Q: The target is a glutaredoxin family protein from Blastocatellia, possibly a single domain of it: MQFDSAFPSNAELICSRMLSLMSNRQTDLPKHQVILYTRPGCHLCEEAKREMYAAGCTNEYTLQEINIESDPVLLHRYRNDIPVITINGAEVFRHQVNSEEFQRRIISESGTRS

The starting minibinder is: GPHPYERYESSDEMLEDVSDFIMELADAIDEPEMLRYYERRLRRYKRVARYGLRRARRRREPKDAAAFDLLERVLNYFERELREKIRAQ

Predicted starting complex, target first:
Amino acid sequence: MQFDSAFPSNAELICSRMLSLMSNRQTDLPKHQVILYTRPGCHLCEEAKREMYAAGCTNEYTLQEINIESDPVLLHRYRNDIPVITINGAEVFRHQVNSEEFQRRIISESGTRS
Amino acid sequence: GPHPYERYESSDEMLEDVSDFIMELADAIDEPEMLRYYERRLRRYKRVARYGLRRARRRREPKDAAAFDLLERVLNYFERELREKIRAQ
Repeated sequence: MQFDSAFPSNAELICSRMLSLMSNRQTDLPKHQVILYTRPGCHLCEEAKREMYAAGCTNEYTLQEINIESDPVLLHRYRNDIPVITINGAEVFRHQVNSEEFQRRIISESGTRS
Repeated sequence: GPHPYERYESSDEMLEDVSDFIMELADAIDEPEMLRYYERRLRRYKRVARYGLRRARRRREPKDAAAFDLLERVLNYFERELREKIRAQ
């Protein structure tokens, strides 16, 4: 069962084909805004960043890392919960990130769709 | 009642059709006499991608949903390119 995920699905192959096409045309699609709330020495935050990178959709978003120690409001809000990840202002993960879920949220969380 | 797009037997078929159309359009987009033909066809493929996305979400198929969303975003880019080229004629 789990070895099925070692082979890309047709959906993943289609995504790769489209991203390659757009990269070859040097075109910027509208990008999602991703914020990672973190702090120095946070091992789980570095792992979350690796999971987001492993999702293979880095061309779909910009990443801003915010050190919660820089703002007492953020520190009180998040110190026991980092990493915290928002997409377009909406919190989607705490503590850890699943690569497949992150990719799904990035592709599906367009704020400009109606 | 059947949907106009239920003739597709799977998400894979829809994904491949929209993807193939995008590749065809990308090859042809610099041919001025074909631009309005592709503009009309593009509107149809946008409807296929939107239907596929809604269907994948209802069926809880997140990889398919992500692919349909990306295809629609690429179609929107090419629609803008088509409109700009048509207006330049």

A: All structures and binding changes here are a computational model's predictions, not measurements.

Q: How does the variant with M23F and F78H fare?

A: It ranks worse than the starting design, which remains the template. F23 keeps methionine's contacts with target R17 and M18 and adds L21, but H78, smaller and more polar than phenylalanine, loses the fit against target L21 and R25. The binder repositions, and its S19 and D20 lose their bonds to target R17. Either substitution could be responsible.

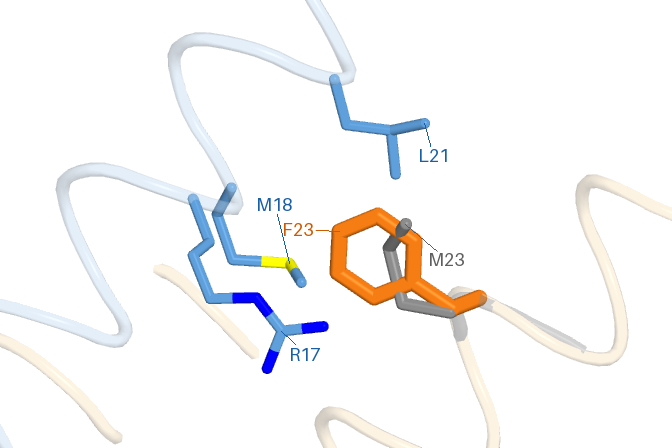
M23F by target R17, M18 and L21, with the old binder overlaid on the new pose (old side chain gray, new orange, target blue). Dashes in these pictures mark polar contacts in a single prediction; some don't hold up in repeat predictions, and the text doesn't count them.

Q: What about A26R, L71K, E72S and R73L?

A: The calculation strongly disfavors them, and the binder cannot be placed reliably. Binder A26 lay against target L21, and L71 against target I14 and M18, so charges arrive at hydrophobic sites. R73L also removes a salt bridge to target E60. These are plausible costs, but none is isolated.

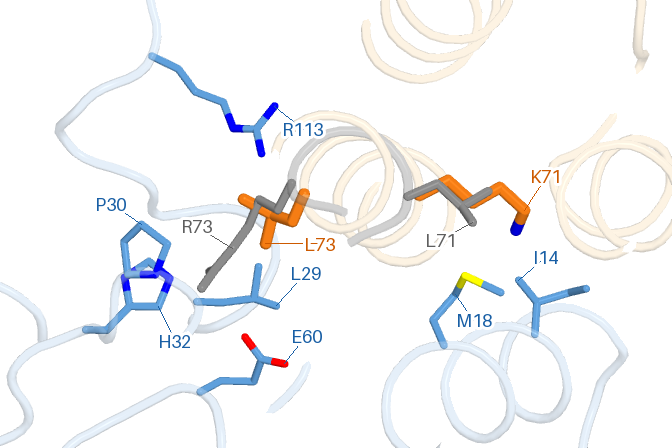
R73L and L71K overlaid on the earlier pose, near target I14, M18, L29, P30 and E60.

Q: And D69S with R87A?

A: This variant scores above the template and replaces it. On helix 3, D69 only grazed target S108, whereas S69 rests against target I107. A small, neutral side chain may settle there more easily than a carboxylate. Binder position 87 makes no lasting contact either way, though its contribution cannot be excluded.

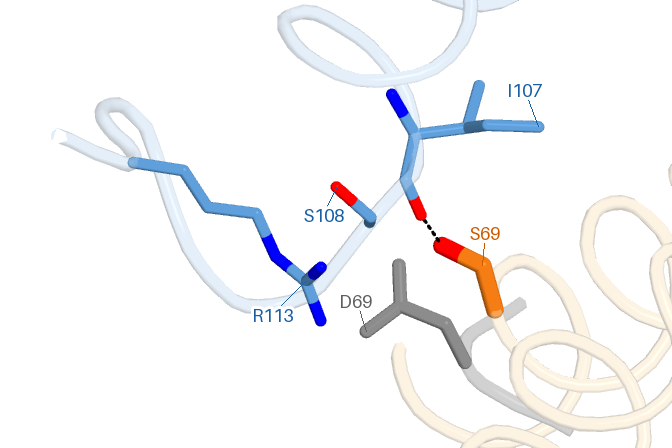
D69S near target I107, S108 and R113.

Q: What comes of S19R, I29F, R73I and F78P?

A: A much poorer predicted binder, with no dependable placement, so the template stands. Binder R73 had touched target L29 and bonded to E60 and the P30 backbone, bonds an isoleucine side chain cannot make. Proline may distort helix 3 where F78 met target L21 and R25. The bulkier R19 and F29 could also crowd target I14 and R25, respectively.

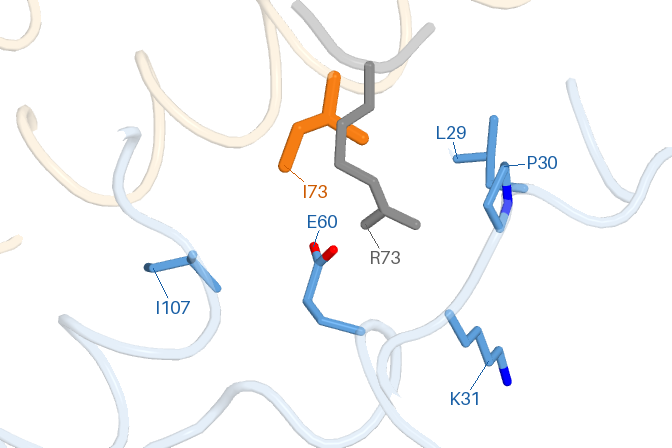
R73I overlaid on the earlier pose, near target L29, P30, K31 and E60.

Q: What does S19A do alone?

A: It ranks about level with the template and is not kept. Alanine still touches target I14 but gives up serine's hydrogen bond to target R17, suggesting that this bond is dispensable.

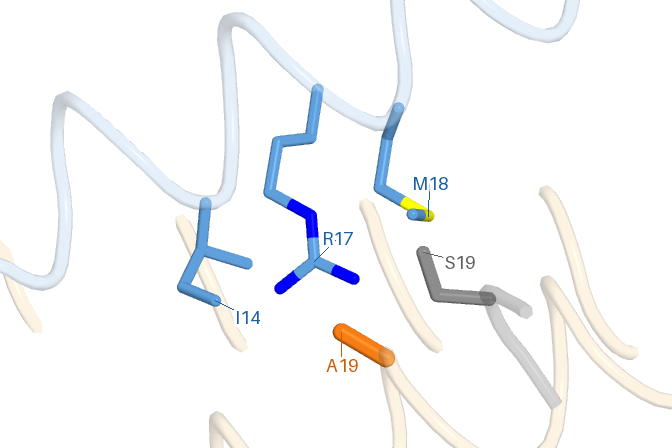
S19A beside target I14, R17 and M18.

Q: How about E16N, R57Y, P62L and V74I?

A: The ranking hardly moves, and the template stays. N16 hydrogen-bonds to target N10, Y57 lies against target R104 and I107, and L62 reaches target E100 and Q103, all where contact had been faint. I74 adds target L29 to valine's M18 and M22, while binder F78 loses target L21. Extra contacts need not improve predicted binding.

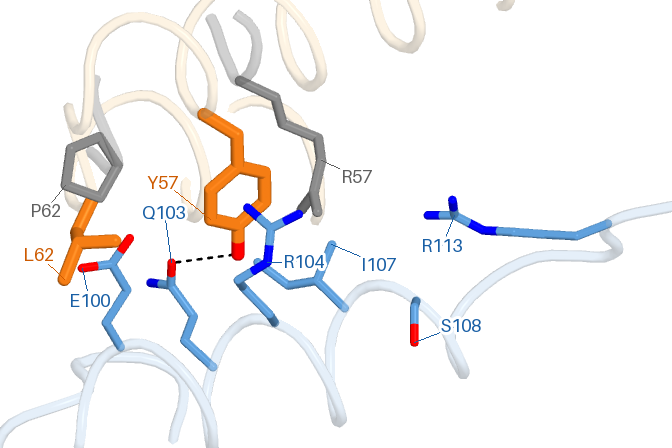
R57Y and P62L near target E100, Q103, R104 and I107.

Q: What happens with D64Y and L71Y?

A: The pair scores far below the template and is dropped. Y64 makes firmer contact with target A11, and Y71 keeps leucine's partners, target I14 and M18, while hydrogen-bonding to the I14 backbone. Yet binder S19, M23 and F78 lose their hold on target I14, M18 and L21, respectively. The added bulk may prop the helices apart.

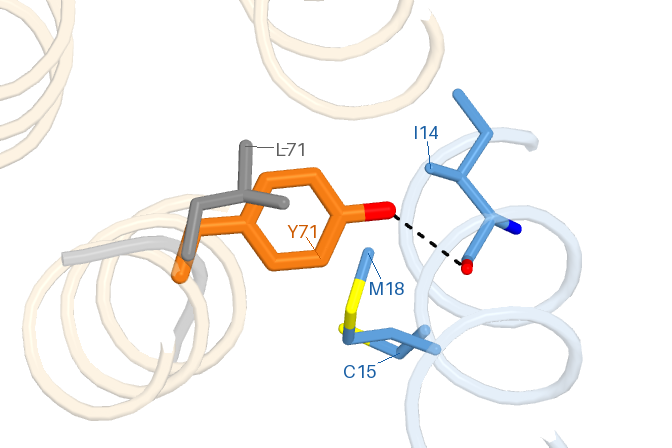
L71Y against target I14, C15 and M18.

Q: And R7E, S19A, M23E and E72S?

A: The calculation favors this variant, which becomes the template. E23 trades methionine's contacts with target R17, M18 and L21 for a salt bridge to R17. A19 stays on target I14, S72 brushes target N88, and E7 remains off the interface. The binder settles differently, bringing its helix 2 residue R50 onto target G89 and A90, while its R73 leaves target E60. S19A alone was neutral, so the new charge pair is a plausible, unproven source of the gain.

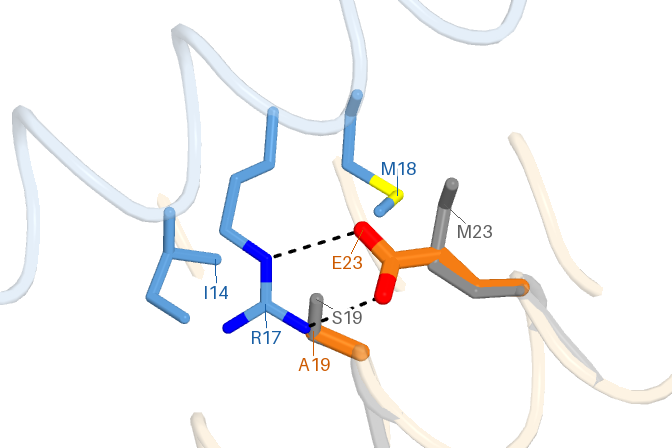
S19A and M23E near target I14, R17 and M18, with the old binder overlaid on the new pose.

Q: Where do E16Y and A67I land?

A: Below the template, so neither is kept. Y16 reaches target N10 and I14 but forfeits the salt bridge that E16 now makes with target R17. I67 extends beyond alanine's partner, target A11, to I14, C15 and T112, while binder L15 and K63 lose target A11 and E12. Lost charge pairs or crowding could explain it.

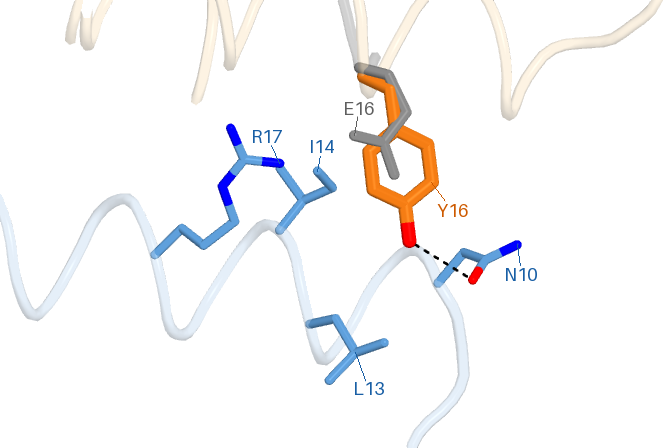
E16Y among target N10, L13, I14 and R17.

Q: What about P62R with D64N?

A: They give a better predicted binder, which takes over as the template. Before and after, binder position 62 only skims target S108, and position 64 target A11. Binder S69 gains a hydrogen bond to target E109, but the substituted residues' own contacts do not explain the improvement.

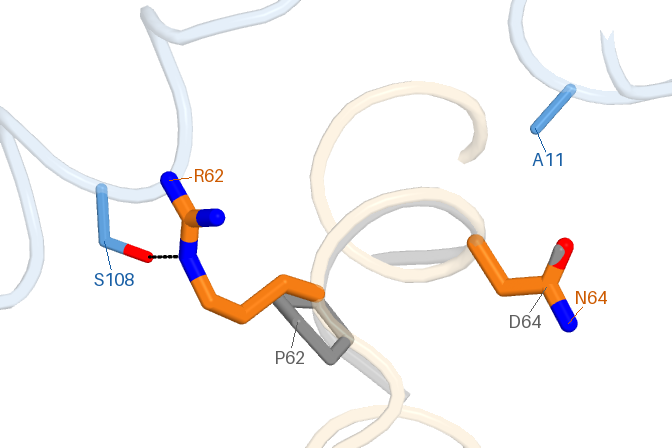
P62R and D64N near target S108 and A11.

Q: How do L15V and E16M compare?

A: They rank far worse and are discarded. On helix 1, leucine spanned target A11 and I14, while the shorter valine reaches only I14. M16 touches target N10 but cannot replace the salt bridge to target R17, and binder D12 loses its hydrogen bond to N10. As with E16Y, losing the acid accompanies a decline, though neither variant isolates it.

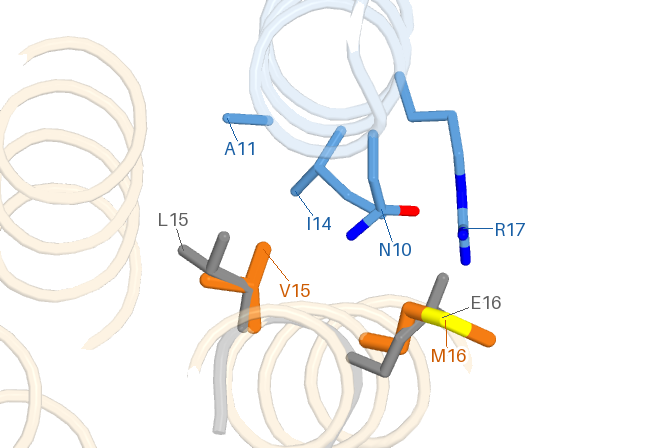
L15V and E16M beside target N10, A11, I14 and R17.

Q: What is the effect of L70F and F78Y?

A: They are heavily disfavored by the calculation, leaving the template unchanged. F70 adds target L19 to leucine's C15, M18 and L29, but binder V74 loses target M18, hinting at overfilling. Y78 swaps phenylalanine's close fit against target L21 and R25 for a hydrogen bond to R25, perhaps a poor trade.

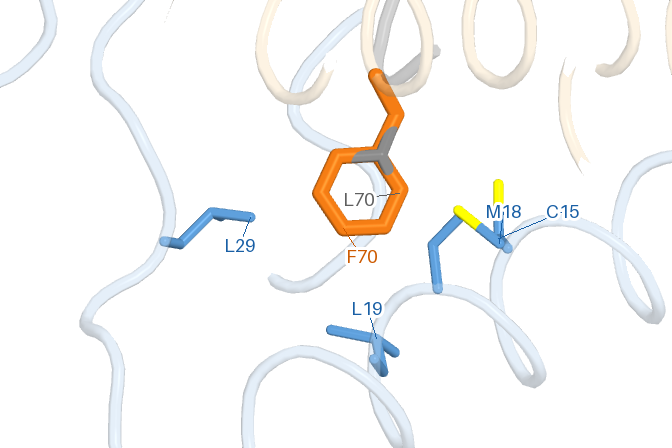
L70F among target C15, M18, L19 and L29.

Q: And A66E?

A: It scores below the template and is set aside. Alanine sat against target E109 and T112. Glutamate gains a hydrogen bond to the target's G111 backbone but loses T112 and puts an acid beside E109, which is probably unfavorable.

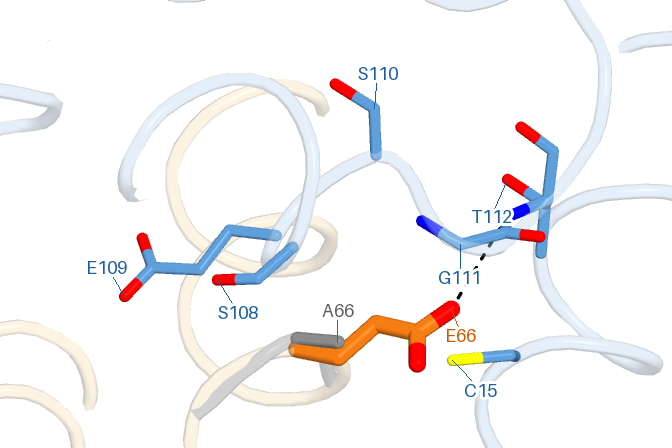
A66E near target E109, S110, G111 and T112.

Q: Does N64I change anything?

A: It ranks about the same, so the template keeps asparagine. Both side chains merely brush target A11, apparently leaving a hydrophobic group little to bury.

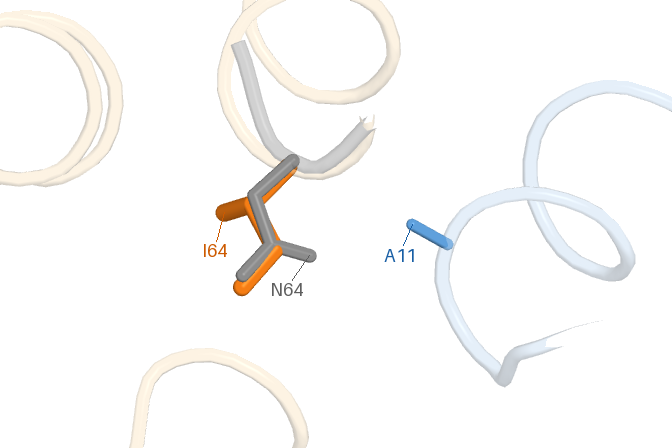
N64I next to target A11.

Q: What does R73H do?

A: It makes a far poorer predicted binder and is not adopted. Arginine stretched along target P30, K31, H32 and N88 and hydrogen-bonded to the P30 backbone. Histidine only grazes target P30 and G111. The binder moves, and its R50 and L53 lose their contacts around target N88 to A90. Arginine's reach and hydrogen bonding seem to anchor this arrangement.

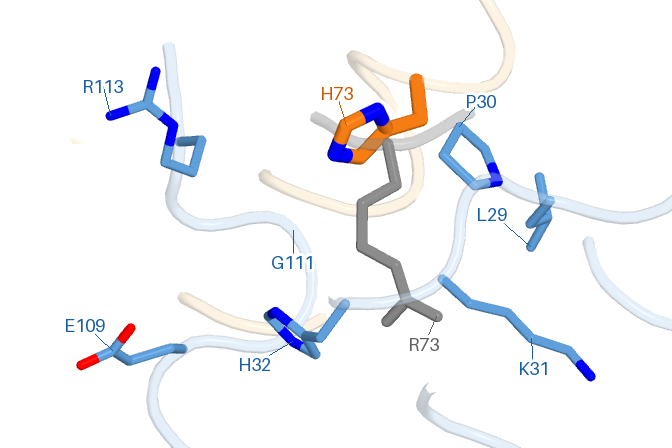
R73H near target P30, K31, H32 and G111.

Q: How does L70V fare?

A: It ranks better and becomes the template. Valine keeps leucine's contacts with target C15, M18 and L29. Binder E23 now reaches target L21, binder A67 meets target I14, and binder S69's hydrogen bond moves to the target's E109 backbone. The smaller side chain may let the helices sit closer, consistent with the decline in the L70F variant.

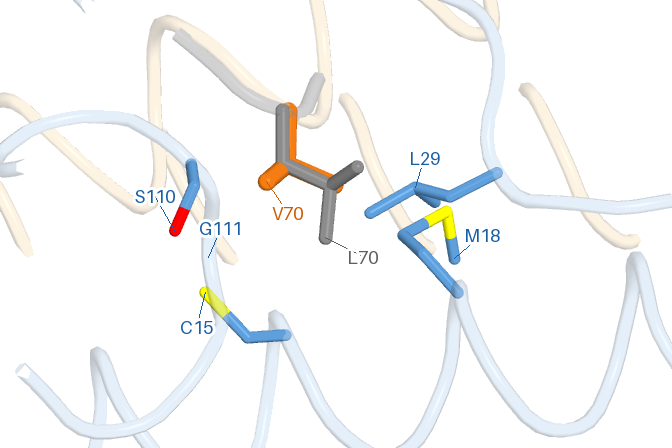
L70V against target C15, M18 and L29.

Q: What about E31D, R57L, V70L and Y77D?

A: This variant scores far below the template and is dropped. On helix 2, R57 bonded to the target's I87 and A90 backbones and paired with target E109. L57 loses these and, with the binder displaced, meets target G89 and R77. D77 keeps target P30 but loses tyrosine's contact with target M22. V70L undoes a favored substitution, and binder position 31 stays off the interface. The losses cannot be ranked individually.

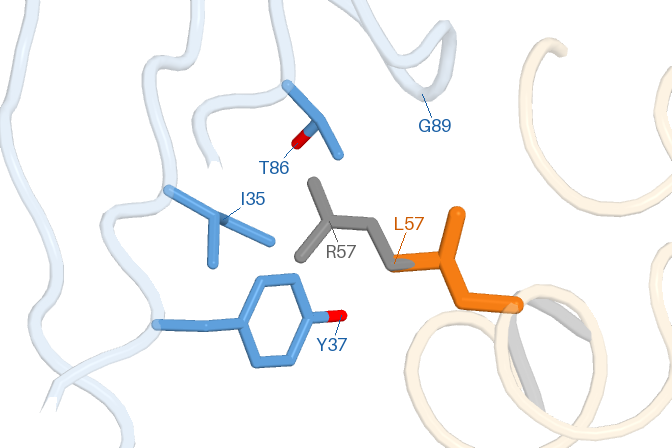
R57L near target I35, Y37, T86 and G89, with the old binder overlaid on the new pose.

Q: Which design comes out best overall?

A: The L70V variant, which also carries R7E, S19A, M23E, P62R, D64N, D69S, E72S and R87A. It ranks far better than the start, with a confidently predicted interface. Its sequence is: GPHPYEEYESSDEMLEDVADFIEELADAIDEPEMLRYYERRLRRYKRVARYGLRRARRRRERKNAAAFSVLSRVLNYFERELREKIAAQ

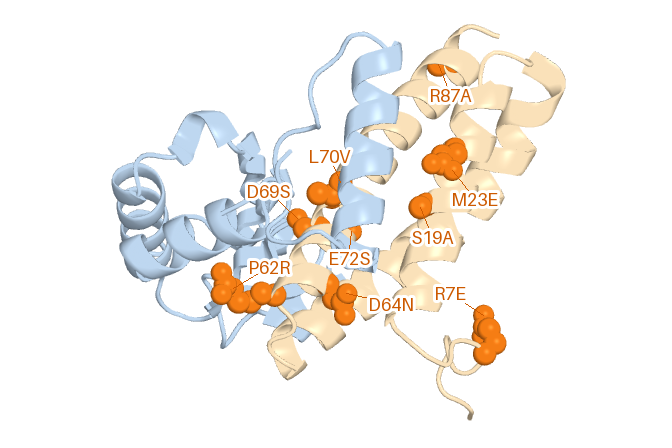
The final complex, with the target pale blue, the binder pale orange and side chains that differ from the start as orange spheres.

Q: What does this target want from a binder?

A: The predictions favor a snug hydrophobic face against target A11, I14, C15, M18, L21 and M22. Binder L15, I22, V70, L71 and V74 supply aliphatic side chains, A19, A26 and A67 stay small, and Y77 and F78 add aromatic rings.

Around that face, they favor acids at binder positions 16, 20 and 23 for target R17, with binder D12 bonding to target N10 and binder K63 pairing with target E12. Binder R73 supplies a long hydrogen-bond donor near target P30, a role backed by a single substitution. Binder R50, L53 and R57 cover the target's I87 to A90 stretch, with small, neutral A66 and S69 beside target E109.

The calculation disfavors an acid at binder position 66 and histidine at 73. Combined variants also argue against bulky rings at 70 or 71, charge at 71, shortening L15, and replacing E16 or F78. Fit and complementary charge appear to matter more than added contacts.